# Fitting a minibinder to a flavoprotein surface

How does a small protein cover a greasy patch while also accommodating the charges and polar loops around it? That was the problem posed by this site on a flavoprotein domain-containing protein, where isoleucines and phenylalanines lay close to lysines and acidic side chains.

Here is the target: MTNILIGATGSIAAIKIPLLVDFFQKHANINVKVVLTESAHFFVKDMEIHCPVYREQDEWNEWKKISDPILHIELRNWADIMVIAPLDANTLGKLANGLCDNLLTCVLRAWDVSKPVVACPAMNTSMWHHPFTAKHLQVLESVLDYKIIQPISKKLACGDTGIGAMAESQYISDYVLEMIDGKVLAGLTVEDVNK

And here is the starting binder, 93 residues long: SEEARREFREFLREIGRRGVADVEFQAELYGGFDFKGFLDQLEEILERGDDIAELDRMIEDAEAQLSDDDINQKLIKQFLVGLAERAKEVLAQ

Predicted complex (target, then binder):
Amino acid sequence: MTNILIGATGSIAAIKIPLLVDFFQKHANINVKVVLTESAHFFVKDMEIHCPVYREQDEWNEWKKISDPILHIELRNWADIMVIAPLDANTLGKLANGLCDNLLTCVLRAWDVSKPVVACPAMNTSMWHHPFTAKHLQVLESVLDYKIIQPISKKLACGDTGIGAMAESQYISDYVLEMIDGKVLAGLTVEDVNK
Amino acid sequence: SEEARREFREFLREIGRRGVADVEFQAELYGGFDFKGFLDQLEEILERGDDIAELDRMIEDAEAQLSDDDINQKLIKQFLVGLAERAKEVLAQ
Repeated sequence: MTNILIGATGSIAAIKIPLLVDFFQKHANINVKVVLTESAHFFVKDMEIHCPVYREQDEWNEWKKISDPILHIELRNWADIMVIAPLDANTLGKLANGLCDNLLTCVLRAWDVSKPVVACPAMNTSMWHHPFTAKHLQVLESVLDYKIIQPISKKLACGDTGIGAMAESQYISDYVLEMIDGKVLAGLTVEDVNK
Repeated sequence: SEEARREFREFLREIGRRGVADVEFQAELYGGFDFKGFLDQLEEILERGDDIAELDRMIEDAEAQLSDDDINQKLIKQFLVGLAERAKEVLAQ
């Protein structure tokens, strides 16, 4: 069984989260949970997501007594893989600087670095080309060992083409599923070499 | 109520600020549909406090222009129709 935690941040690409969840849910060996930033919630609040969904307020609402579990620690312990889809420019900057001011960023600030994180950026073309975007992505890749699924180009309403759209949900699903298969093979290889 | 309309208008402005730039890069989700124009119309209707029939026409237009056969268009249609239905509830009190 593989536990996938999806973190969604403040991009309209968050409306694709129900589709991404459904792609993972086709596999009996996969469990899915979603954490929404408040910004992501704005986009999906009227949509049905077919898995448990968590928001900032759930940490406070579930924590009634000092002995009750802390939600962001429970989620980080439960998850085998984190998928951040969409990753907006604001949360990218927070993660690159170690900020933890909401449920999702607290999960990620406490993240076990041995577990994979896949990040799927989504932002406008000007933000994508901004020097801070490249700098922050370098921190995620080089310091935090995140796997980045590059944004794609789309034909815009004005007729121009712009890069910055989140990768298609099927591509993200396929990427993560291949990573799960590779993790199993790598585990067998380690055991074969006298783990 | 006027307060409920004002609160929903601020909510729509927040979606516009967060989503307009991303929307331009995901034009395929819209199938050429004017997302910003749709939100601007909702805000104007809520400000005037009138004309539920215009909201029904907006829903019909979204359903006509956004295909159920394209999963991305289906998702944006559900989002936009959901906003318009909520506007109807706010106007009806």

Every structure and outcome I describe was predicted by a model, and none was measured in an experiment.

The binder approached mainly with helices 1 and 4. Each variant carried one mutation and was compared with the parent sequence, meaning the best design up to that point.

## Helix 1 and the adjoining loop

Let's begin with R to F at position 18. This helix 1 arginine hydrogen-bonded to the target's S39 and lay against F42 and F43. Predicted binding was unchanged. The phenylalanine kept both aromatic neighbours without the hydrogen bond, which suggested that packing could suffice here.

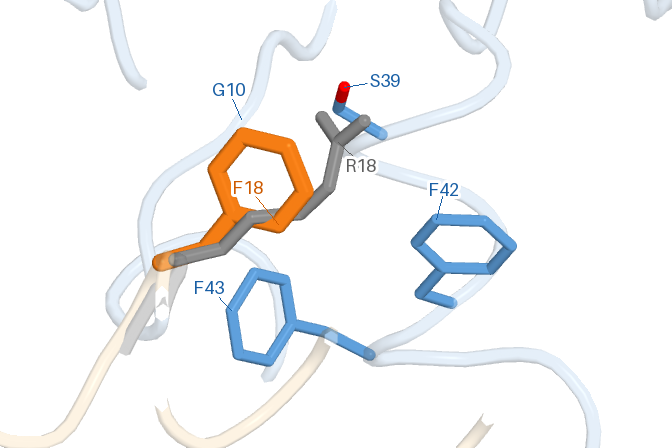
R to F at position 18, with the old side chain in gray, the new in orange, and target residues including S39, F42 and F43 in blue. Here and below, any dashes link polar atoms that lie close in one sampled model; only those that persist from model to model count as bonds in the text.

Out in the loop, L to R at position 29 replaced a leucine with no lasting target contact. Predicted affinity stayed about level. The arginine sat near the target's like-charged K154, while binder Q26 reached target L156 and binder E28 paired with target K155, so the effects may have cancelled.

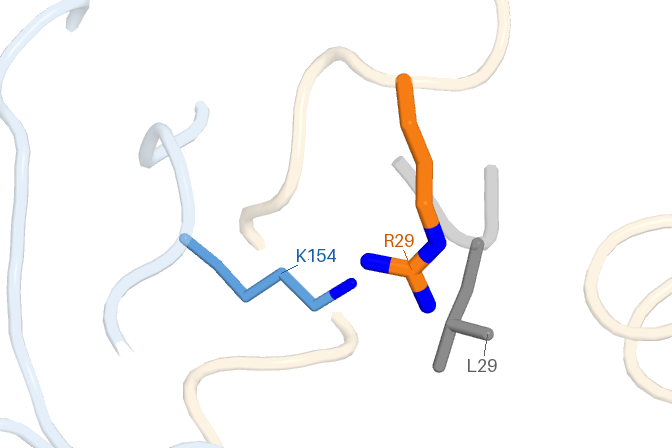
L to R at position 29, beside target K154.

## Along helix 4

The mutation F to N at position 79 removed a ring that rested on the target's I15 and F43. It was predicted to diminish binding. The asparagine could not be placed reliably, but a small polar group would probably cover those hydrophobic residues poorly.

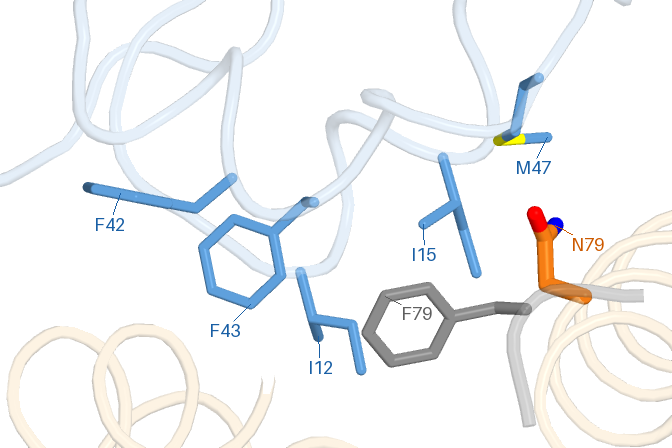
F to N at position 79, with target I12, I15 and F43.

With N to Q at position 72, an amide that hydrogen-bonded to target E168 grew by one carbon. There was no clear predicted gain or loss. The glutamine's placement was uncertain, and the original bond's exact geometry seemed dispensable.

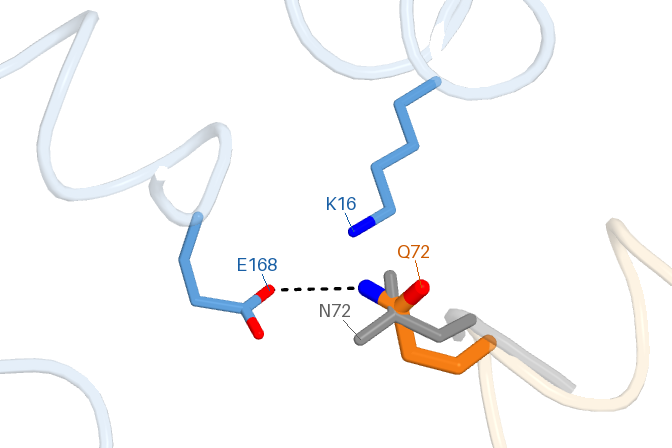
N to Q at position 72, with target K16 and E168.

## Helix 1, opposite target S11 and F42

The binder's D22 hydrogen-bonded to target S11 and to the backbone of I12, a residue it also packed against. What did D to A at position 22 do? It left predicted binding much as it was. No dependable pose emerged, but the aspartate's hydrogen bonds appeared not to be essential.

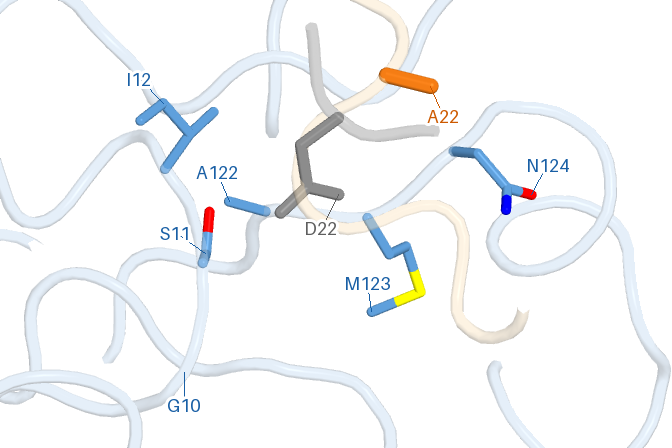
D to A at position 22, with target S11, I12 and N124.

Next came E to L at position 14, where the glutamate leaned on target F42. Predicted affinity hardly moved. The leucine's pose was unresolved, and nothing suggested a benefit from extra hydrophobicity here.

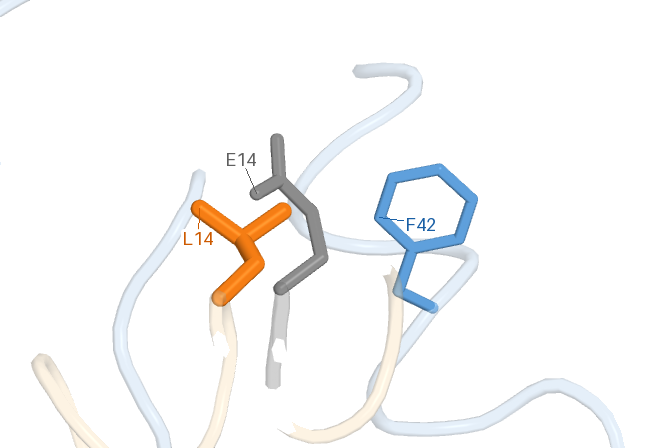
E to L at position 14, beside target F42.

Another variant, D to I at position 22, again replaced the aspartate that met target S11 and I12. Predicted binding was reduced. Without a trustworthy pose, I can only infer that a branched hydrophobic side chain fitted badly where alanine had been tolerated.

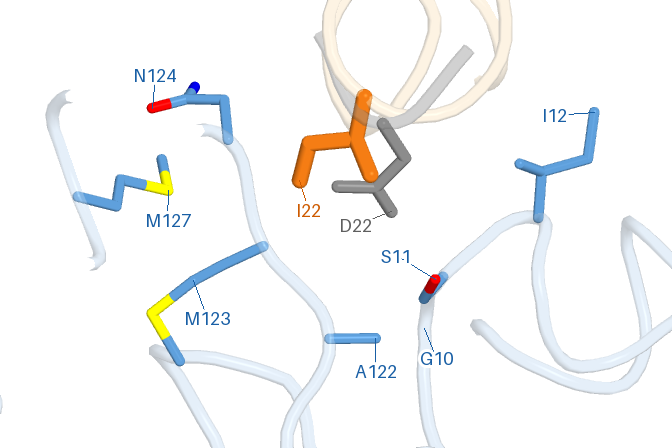
D to I at position 22, with target S11, I12, M123 and N124.

The mutation F to E at position 11 exchanged a ring lying against target F42 and K45 for an acid. Predicted binding improved, and this variant became the parent sequence. The glutamate still touched F42 and added a salt bridge to K45, so charge pairing was the likely reason. Elsewhere, binder R18 paired with target D88 and binder R86 settled against target K45 and D46, while the binder's N72 and L75 lost contact with target E168 and L19, respectively.

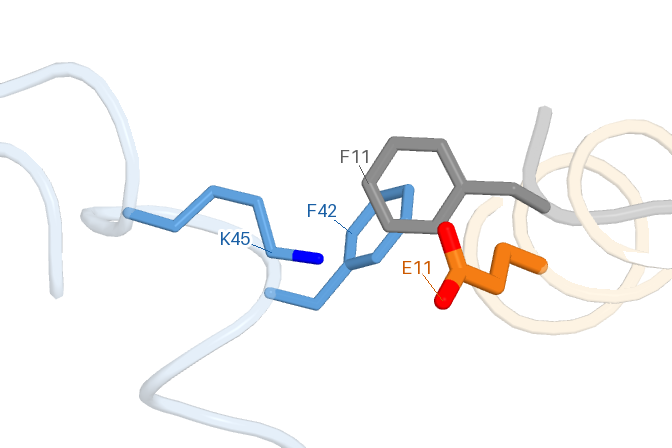
F to E at position 11, with target F42 and K45.

## Around target I12 and K16

With E11 carried forward, F to R at position 25 altered the end of helix 1, where the ring touched target I12. The predicted loss was large. There was no reliable pose to inspect, though a long, positively charged side chain may have suited this spot poorly.

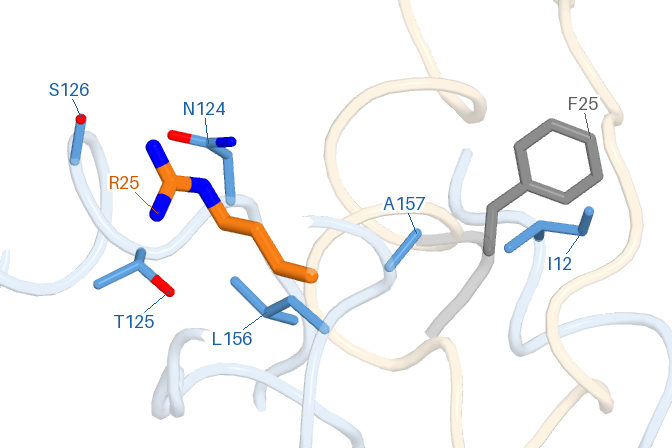
F to R at position 25, with target I12, N124, T125 and L156.

Next door, Q to M at position 26 changed a loop residue whose backbone hydrogen-bonded to that of target A157. Predicted binding held steady. The binder shifted, bringing the methionine onto target I12 and binder F25 onto target L156 and A165. Its D22 and V23 gave up contacts, perhaps making an even trade.

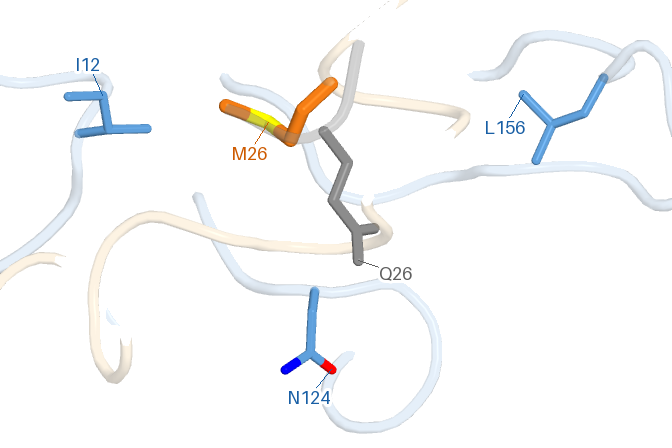
Q to M at position 26, with target I12, N124 and L156.

The binder's V23 nestled among target N124, T125, L156, G164 and A165. After V to W at position 23, predicted affinity was lower. The tryptophan made no persistent target contact, and the bridge from binder R18 to target D88 disappeared. The indole was probably too big for the valine's niche.

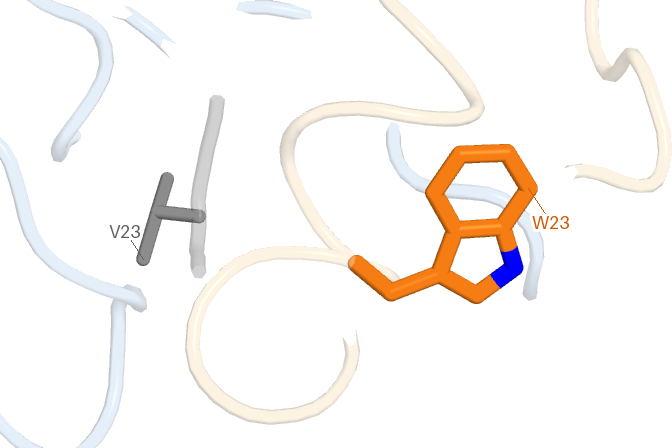
V to W at position 23, with no target residue near enough to be drawn.

Over on helix 4, L to G at position 75 removed a side chain that pressed against target I15 and K16. This was predicted to diminish binding sharply. The resulting pose was uncertain, but glycine offers no side chain for packing and tends to destabilize helices, and either could have mattered.

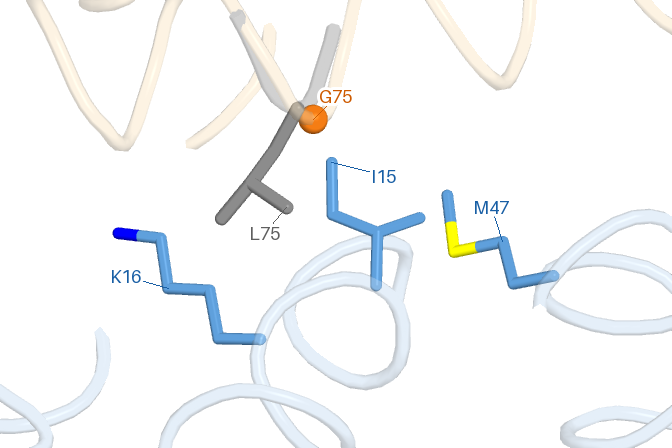
L to G at position 75, with target I15, K16 and M47.

The mutation E to K at position 24 reversed a charge on helix 1. The glutamate touched target I12, A13 and A165 and formed salt bridges with K16 and K154. The result was a predicted loss. Although the new lysine had no settled placement, repulsion from those target lysines was a plausible cause.

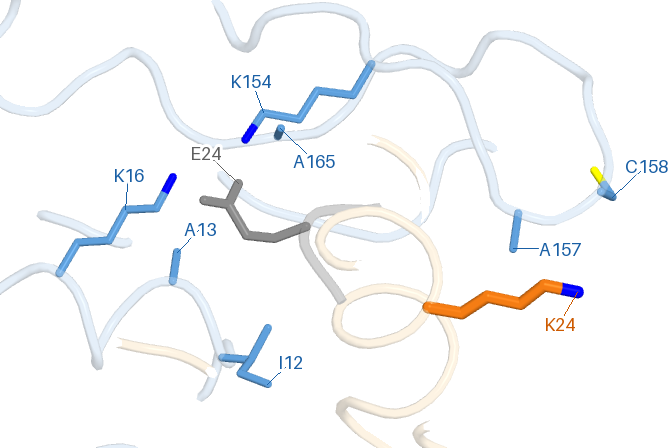
E to K at position 24, with target I12, K16 and K154.

Back in the loop, L to V at position 29 shortened the leucine that lacked a regular target partner. Predicted affinity was essentially the same. The valine only grazed target K155, consistent with a peripheral position that had also tolerated arginine.

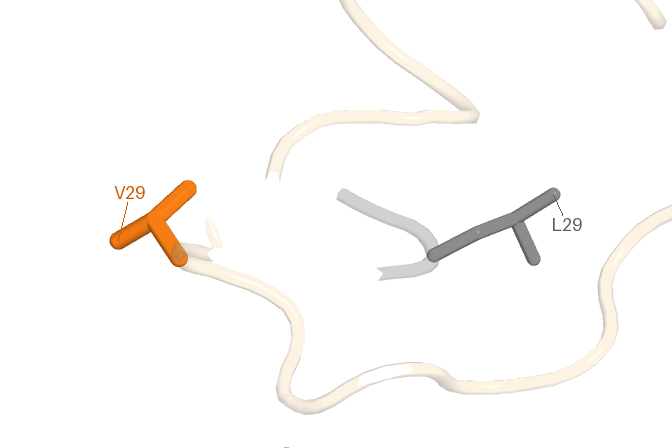
L to V at position 29, with no target residue within drawing range.

Then came D to V at position 22, where the aspartate still hydrogen-bonded to target S11 and touched I12. Predicted binding was greatly reduced, and no convincing pose emerged. Valine and isoleucine both branch at the beta carbon, unlike alanine, so crowding or strain in the helix may have been their shared problem.

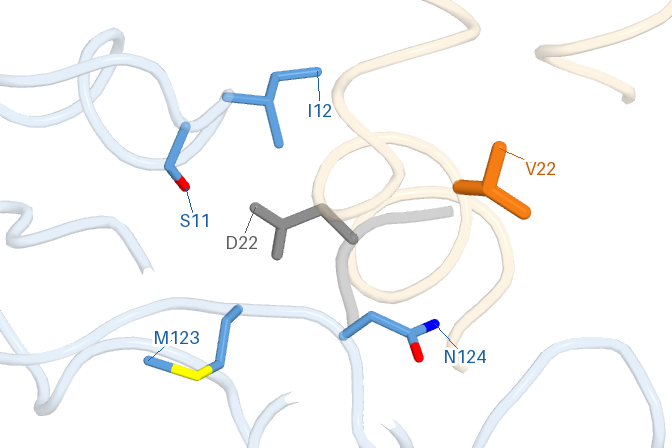
D to V at position 22, with target S11, I12, M123 and N124.

With F to E at position 25, an acid replaced the ring that rested on target I12. This was predicted to boost binding strongly, and E25 joined E11 in the parent sequence. The binder shifted, and the glutamate lay against target N124, T125 and L156, hydrogen-bonding to both the side chain and the backbone of T125. A carboxylate can accept such bonds, which may explain its advantage over phenylalanine and arginine. Meanwhile, binder D22 left target S11 and I12 for the backbone of N124, and binder V23 reached target I12.

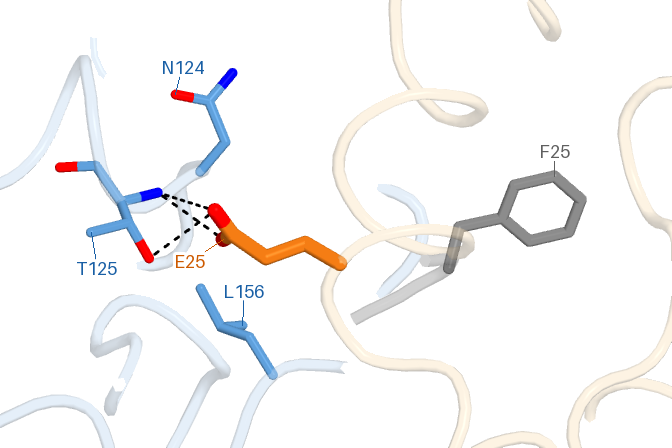
F to E at position 25, with target N124, T125 and L156.

## Helix 4, opposite target I15

On that background, I to F at position 76 enlarged a side chain that contacted target I15. Predicted affinity was higher, and the parent sequence took on this mutation too. The ring kept the same partner, while binder L75 regained target L19 and binder F35 lost target I12. Snugger packing was possible, though the contacts alone did not explain the gain.

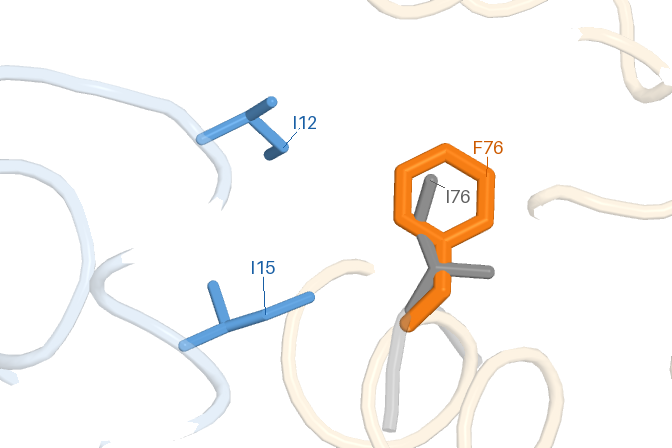
I to F at position 76, with target I12 and I15.

The mutation F to W at position 79 enlarged a ring that by now covered target I12, I15 and F43. Predicted binding was reduced. Yet the tryptophan kept those partners, reached target M47 and hydrogen-bonded to the backbone of F43, although binder R86 stopped packing against target D46. These contacts gave no clear explanation. Taken with the asparagine variant, the result hinted that phenylalanine's size and shape suited the site.

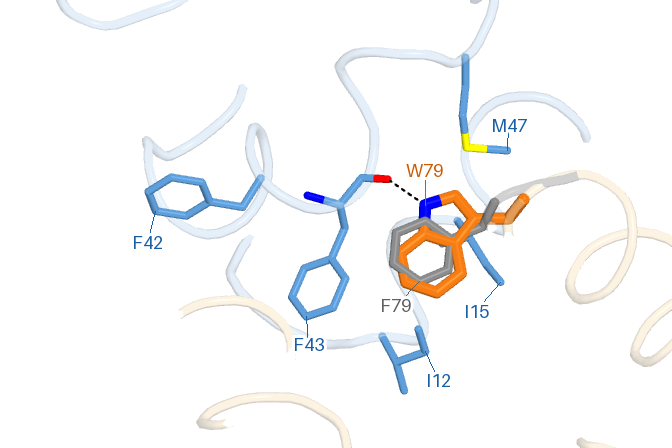
F to W at position 79, with target I12, I15, F43 and M47.

## The interface as a whole

The best design combined F to E at position 11, F to E at position 25 and I to F at position 76. Its predicted binding was far better than that of the starting binder, and its interface was modelled with confidence.

Here is its sequence: SEEARREFREELREIGRRGVADVEEQAELYGGFDFKGFLDQLEEILERGDDIAELDRMIEDAEAQLSDDDINQKLFKQFLVGLAERAKEVLAQ

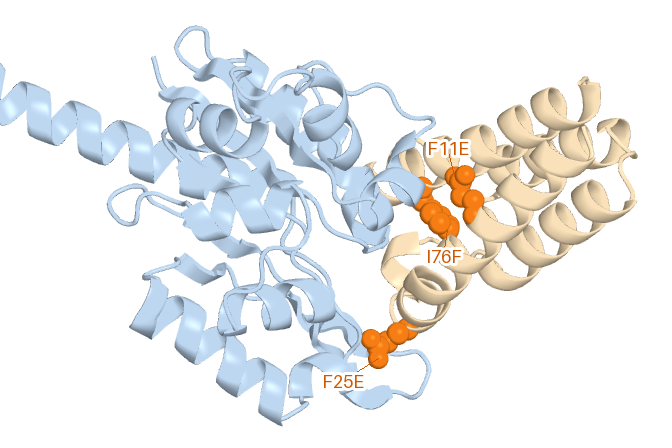
The whole final complex, with the target in pale blue, the binder in pale orange, and the mutated side chains E11, E25 and F76 as orange spheres.

So what did this target want? On helix 4, the predictions favored leucine at 75 and phenylalanines at 76 and 79, covering the target's I12, I15, L19 and F43. On helix 1, they favored glutamate at 11 to pair with target K45 and at 25 to hydrogen-bond with target T125. Binder positions 14, 18, 26, 29 and 72 tolerated the mutations tried.

The predictions argued against glycine at 75, and against asparagine or tryptophan at 79. At the end of helix 1, in variants made before E25 shifted the pose, they favored avoiding beta-branched residues at 22, tryptophan at 23, and a positive charge at 24 or 25.